The target is a bacterial acetyl-CoA carboxylase, possibly a single domain of it.

Target sequence: MKKVTTAMAGNVWKMLVTVGDTVNVGQEIAILESMKMEIPIESTDKGTVSAVLKEEGMFVDEGDVLIELDD

Starting nanobody, numbered sequentially along the chain: DVQLVESGGGLVQPGGSLRLSCAASGFIYSDHPMGWFRQAPGKEREFIGSINWDGSRTFYAVSEKGRFTISRDNSKNTLYLQMNSLRPEDTAVYYCAALVQLFFRESIYWGQGTLVTVSS

All structures, and all judgments of whether a substitution helps, harms or preserves binding, are computed rather than measured.

The first mutant combines Pro33Ala, Leu99Ile and Glu106Arg. Binder Pro33 rests against target Asn11 and Glu33, Leu99 against target Gly10, Asn11 and Phe59, and Glu106 touches target Ala9 and hydrogen-bonds to target Ser34. The binder bearing these substitutions is predicted to stick about as well as the starting design, which remains the current lead. Ala33 only grazes the target, Ile99 trades Asn11 for Ala9, and contacts from binder Val62 and Gln101 are lost. Arg106 keeps both of glutamate's partners, suggesting that a negative charge is unnecessary there.

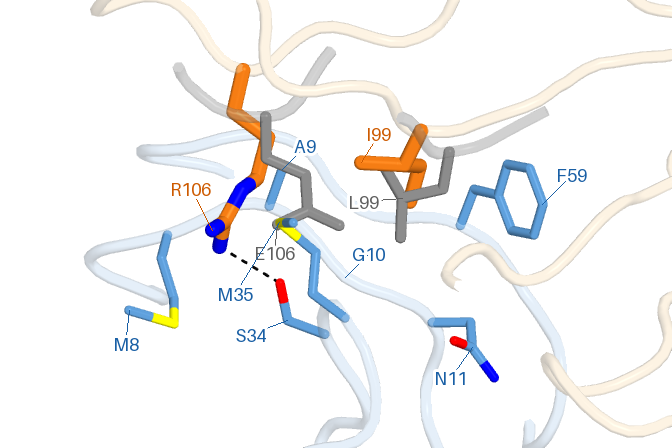
Leu99Ile and Glu106Arg, with old side chains gray and new ones orange, beside target Ala9, Gly10, Ser34 and Phe59 in blue. Dashes in these pictures mark polar contacts in a single prediction; only those that persist from model to model count as bonds in the text.

Next come Asp31Asn, Ser50Ala and Ala98Val. Binder Asp31 forms a salt bridge with target Lys36, while Ser50 hydrogen-bonds to the backbone of target Gly57 and meets target Phe59, which binder Ala98 grazes. This variant is predicted to be a far worse binder than the current lead. It cannot be placed reliably on the target, perhaps because both a bridging charge and a bonding hydroxyl are gone.

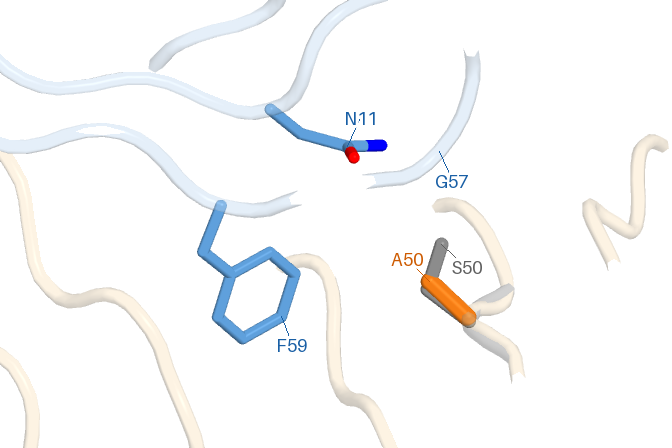
Ser50Ala, overlaid on the earlier pose, near target Asn11, Gly57 and Phe59.

Met34Ser alters a binder residue that skims target Phe59, and its companion Glu106Ala removes the side chain reaching target Ala9 and Ser34. Given this pair, the model expects greatly diminished binding. No dependable pose emerges. Alanine cannot make glutamate's hydrogen bond, but neither substitution can be blamed individually.

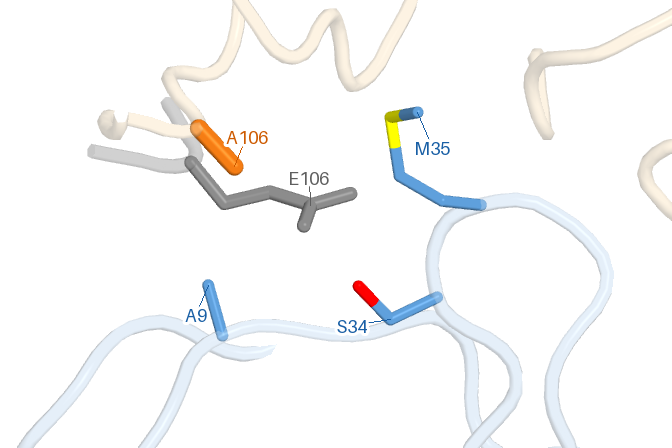
Glu106Ala, overlaid on the earlier pose, near target Ala9, Ser34 and Met35.

Another mutant carries Asp31Gly, Phe59Leu and Glu106Asp. The binder's own Phe59 lies against target Trp13, Glu56 and Gly57, while Asp31 and Glu106 bond to target Lys36 and Ser34, respectively. The computed consequence is severely weakened binding. The new contacts are uncertain, but leucine may cover the Trp13 patch less well than a flat aromatic ring, and glycine offers no salt bridge.

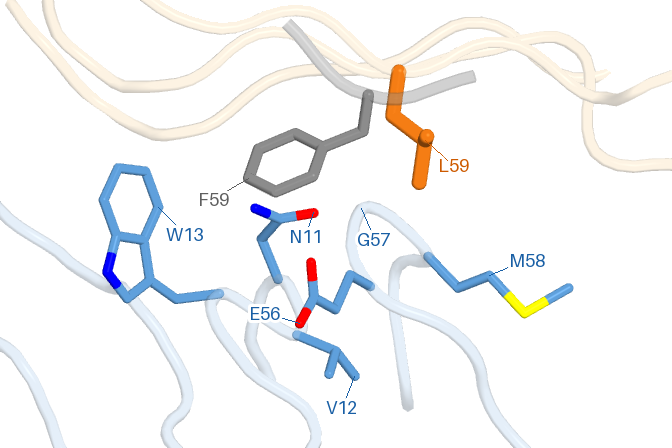
Binder Phe59Leu beside target Trp13, Glu56 and Gly57.

Pro33Ile and Ser50Arg, at sites facing target Asn11 and Gly57, are tried with Arg57Tyr. Binder Arg57 lies on target Trp13, hydrogen-bonds to its backbone and pairs with target Glu56. The predicted binding outlook is strongly negative. With no reliable pose, the explanation is tentative: arginine may not fit in serine's space, and tyrosine lacks the charge that complements Glu56.

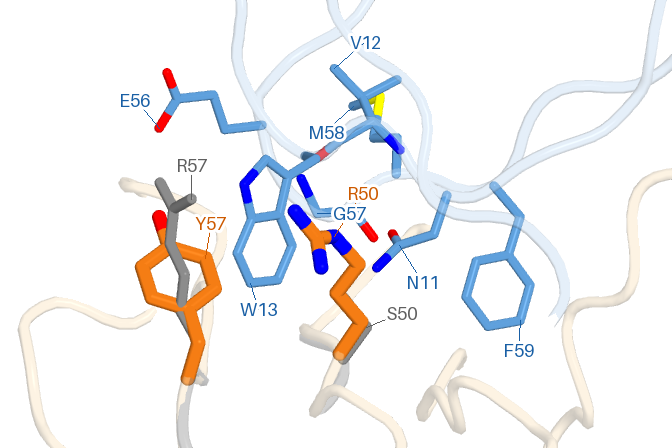
Arg57Tyr and Ser50Arg, overlaid on the earlier pose, near target Trp13, Glu56, Gly57 and Phe59.

His32Asn and Leu99Met replace a histidine touching target Met35 and the leucine over target Gly10, Asn11 and Phe59. The binder bearing both is expected to hold about as well as the current lead, which is retained. Asn32 makes no lasting contact, and Met99 covers target Ala9, Gly10 and Phe59. Either the histidine contact matters little or methionine offsets its loss.

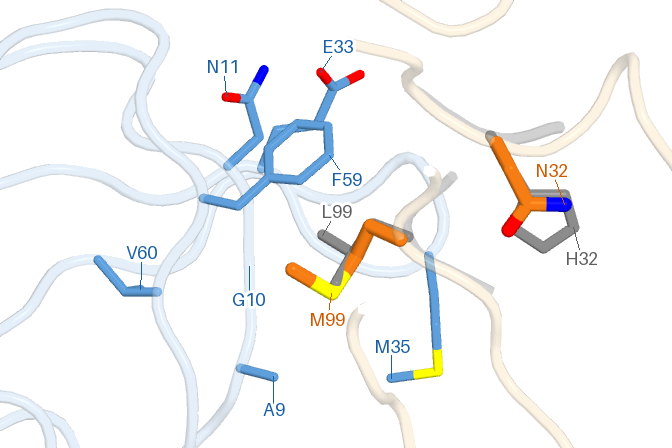
Leu99Met and His32Asn with target Ala9, Gly10, Met35 and Phe59.

Ser50Thr changes the serine bonded to target Gly57, and Ile108Leu a residue lying against target Phe59 and Asp61. This variant is modelled as about as good a binder as the current lead, and is not carried forward. Thr50 keeps the hydrogen bond, Leu108 retains only Phe59, and binder Arg57 gains a salt bridge to target Glu33. Threonine probably serves because it preserves a hydroxyl on a small side chain.

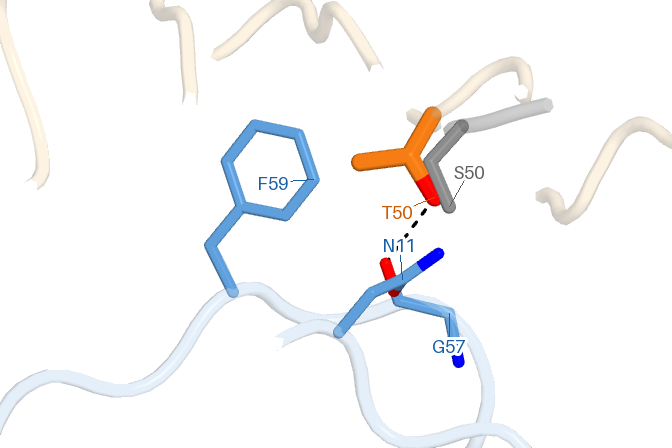
Ser50Thr beside target Asn11, Gly57 and Phe59.

Ser50His, Ala98Phe and Leu99Asn all alter binder residues that touch or graze target Phe59. Given these three, the model expects much poorer binding. It finds no convincing pose. Two added rings may crowd the target's phenylalanine, while polar asparagine may be a poor replacement for its hydrophobic cover.

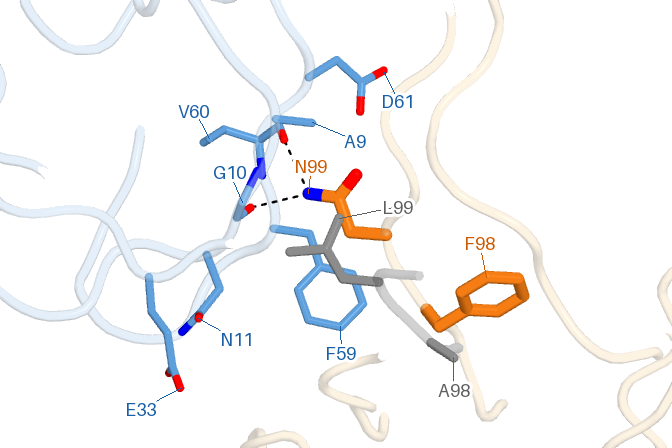
Leu99Asn and Ala98Phe near target Gly10, Asn11 and Phe59.

Gly35Tyr and Leu99Phe address the same patch, where binder Gly35 just reaches target Phe59 and Leu99 presses against it. The predicted consequence is sharply weakened binding. No trustworthy pose results, and a plausible inference is that there is too little room here for more aromatic rings.

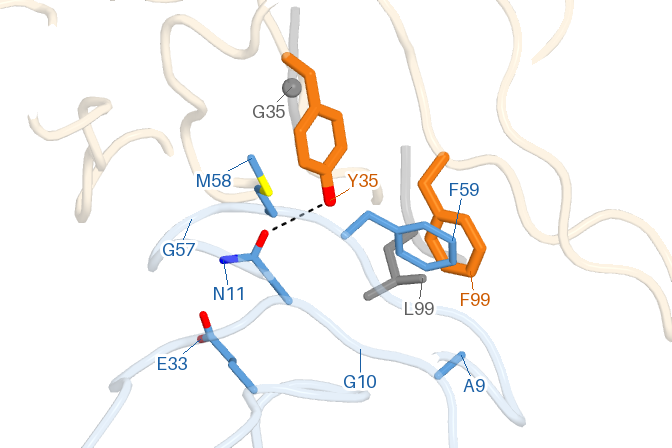
Leu99Phe and Gly35Tyr near target Gly10, Asn11 and Phe59.

Met34Ser is now paired with Leu99Met. Binder Met34 makes only glancing contact with target Phe59, whereas Leu99 covers it along with target Gly10 and Asn11. The predicted binding outlook is strongly positive, and this mutant becomes the current lead. Met99 keeps leucine's partners and adds target Ala9, while binder Asn52 and Trp53 gain hydrogen bonds to target Glu33. Binder Ser34 still hardly touches the target, so it may act by letting nearby loops settle differently. Neither substitution brought a gain with its earlier partner, which suggests that the combination matters.

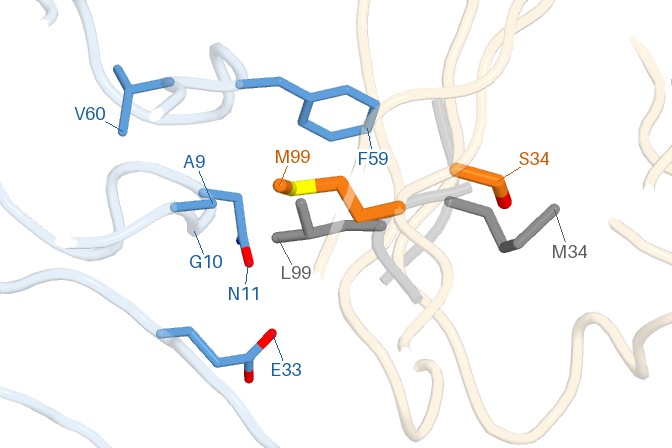
Leu99Met and Met34Ser with target Ala9, Gly10, Asn11, Glu33 and Phe59.

On this background come Ser34Asn, Arg57Tyr and Arg105Leu. Binder Ser34 grazes target Phe59, Arg57 engages target Trp13 and Glu56, and Arg105 forms a salt bridge with target Glu62. The binder bearing them is predicted to stick far worse than the current lead. Asn34 remains marginal, Leu105 has no steady partner, and Tyr57 touches Trp13 without arginine's hydrogen bond or salt bridge. The lost polar interactions are a likely cause, though their shares cannot be separated.

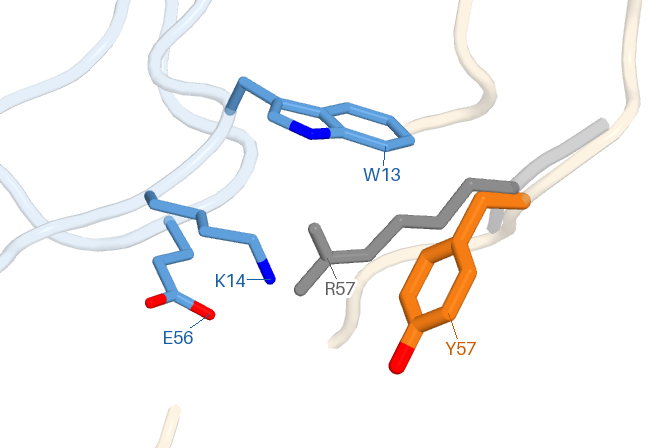
Arg57Tyr beside target Trp13, Lys14 and Glu56.

The next mutant carries Tyr29Ile, Arg105Gly and Glu106Ala. Binder Tyr29 has no steady contact, Arg105 pairs with target Glu62, and Glu106 now only brushes target Ala9, Ser34, Met35 and Asp61. This variant is a better binder by prediction, and takes over as the current lead. None of the new residues makes substantial contact, but binder Gln101 gains hydrogen bonds to target Ser34 and the backbones of target Ala9 and Met35. Smaller neighbours in the CDR3 loop may let that glutamine settle into place. The Glu62 bridge appears dispensable, pointing to position 57 or 34 in the preceding mutant.

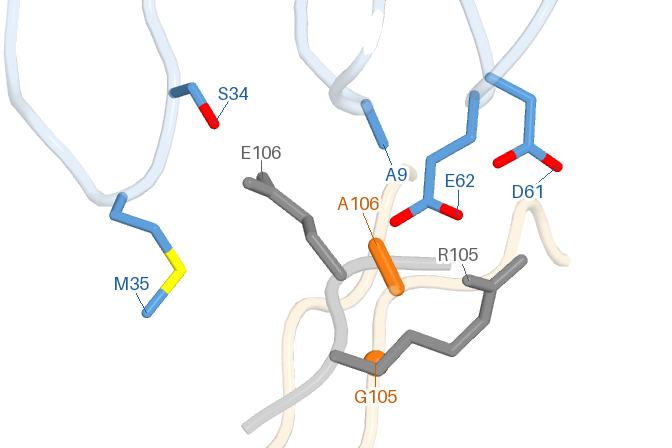
Glu106Ala and Arg105Gly near target Ala9, Ser34, Met35, Asp61 and Glu62.

Ser34Gly, Trp53Ser and Arg57Lys follow. Binder Ser34 skims target Phe59, Trp53 bonds to target Glu33 and leans on target Lys36, and Arg57 holds target Trp13 and Glu56. Given these substitutions, the model expects greatly reduced binding. The pose is unresolved. Serine lacks tryptophan's broad surface, and lysine, although positive, may not reproduce arginine's flat, hydrogen-bonding end group.

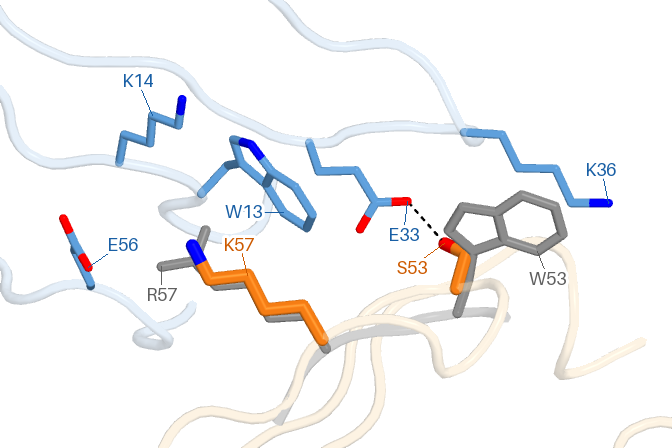
Trp53Ser and Arg57Lys near target Trp13, Glu33, Lys36 and Glu56.

Ser34Asp and Phe59Ile replace the binder serine near target Phe59 and the binder ring on target Trp13, Glu56 and Gly57. The modelled consequence is much weaker binding. No reliable placement is found. As with leucine earlier, an aliphatic side chain may not substitute for the ring, and a charge at the usually inward-facing position 34 could disturb the nanobody.

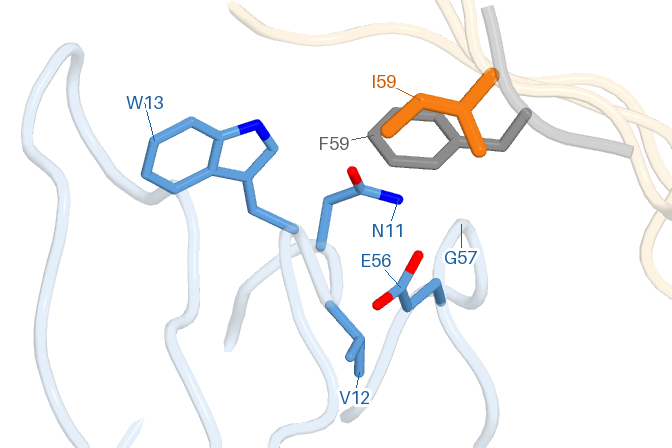
Binder Phe59Ile beside target Trp13, Glu56 and Gly57.

Gly35Phe, Arg57Val and Ile108Val change two binder neighbours of target Phe59 and the arginine on target Trp13 and Glu56. The computed binding outlook is strongly negative. Contacts cannot be assigned with confidence, but crowding at position 35 and loss of the arginine's polar bonds would both fit earlier mutants.

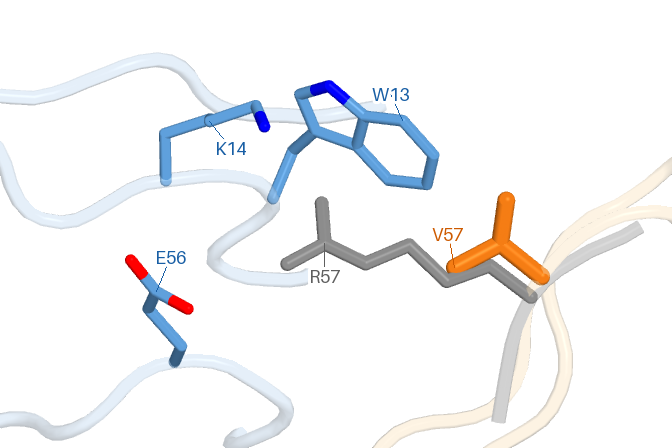
Arg57Val beside target Trp13, Lys14 and Glu56.

Ser56Ile and Ala98Tyr enlarge binder residues that lightly touch target Trp13 and Phe59, respectively. The binder bearing them is expected to hold far less well than the current lead. Ile56 has no steady contact, and Tyr98 still only grazes Phe59. Elsewhere, binder Phe47 parts from target Glu55, Asn52 leaves target Trp13, and Arg57 loses its hydrogen bond to the Trp13 backbone. The added bulk may shift the binder out of register.

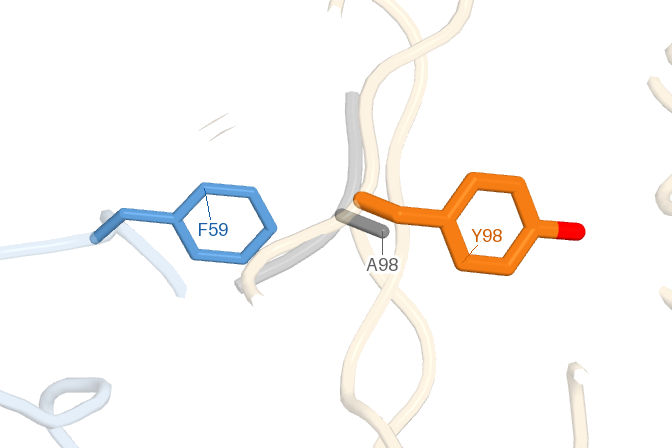
Ala98Tyr beside target Phe59.

The best design overall carries Tyr29Ile, Met34Ser, Leu99Met, Arg105Gly and Glu106Ala. It is predicted to bind far better than the starting nanobody, through an interface modelled with moderate confidence.

Final sequence: DVQLVESGGGLVQPGGSLRLSCAASGFIISDHPSGWFRQAPGKEREFIGSINWDGSRTFYAVSEKGRFTISRDNSKNTLYLQMNSLRPEDTAVYYCAAMVQLFFGASIYWGQGTLVTVSS

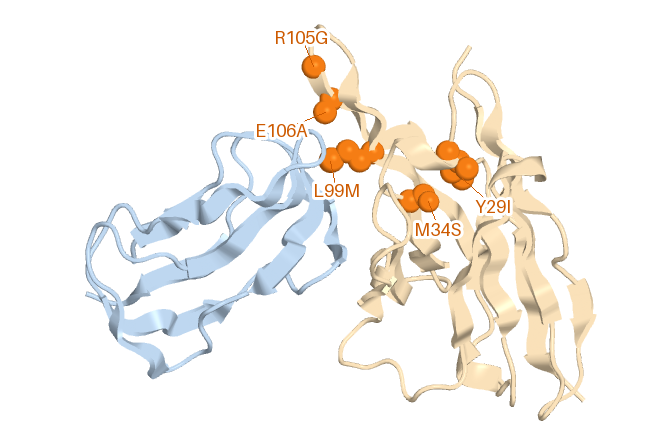
The whole final complex, with the target pale blue, the binder pale orange and side chains that differ from the start as orange spheres.

The predictions favor a binder that surrounds target Phe59 without crowding it. Binder Pro33, Phe37 and Ile108 line this site, together with an aliphatic residue at 99, best as methionine alongside serine at 34. Position 50 suits a small hydroxyl side chain that can bond to the backbone of target Gly57. Around target Trp13 and Glu56, the predictions favor binder Arg57 and an aromatic ring at 59, with framework Phe47 and Val62 meeting target Glu55 nearby.

The favored polar contacts run from binder Asn52 and Trp53 to target Glu33, from binder Asp31 to target Lys36, and from binder Gln101 to target Ala9, Ser34 and Met35. Small residues at 105 and 106 appear to suit the Ser34 and Met99 background of the binder. The predictions discourage bulk at 35, 50 and 98, and replacement of binder Asp31, Trp53, Arg57 or Phe59, although each of these preferences is inferred from substitutions made in combination.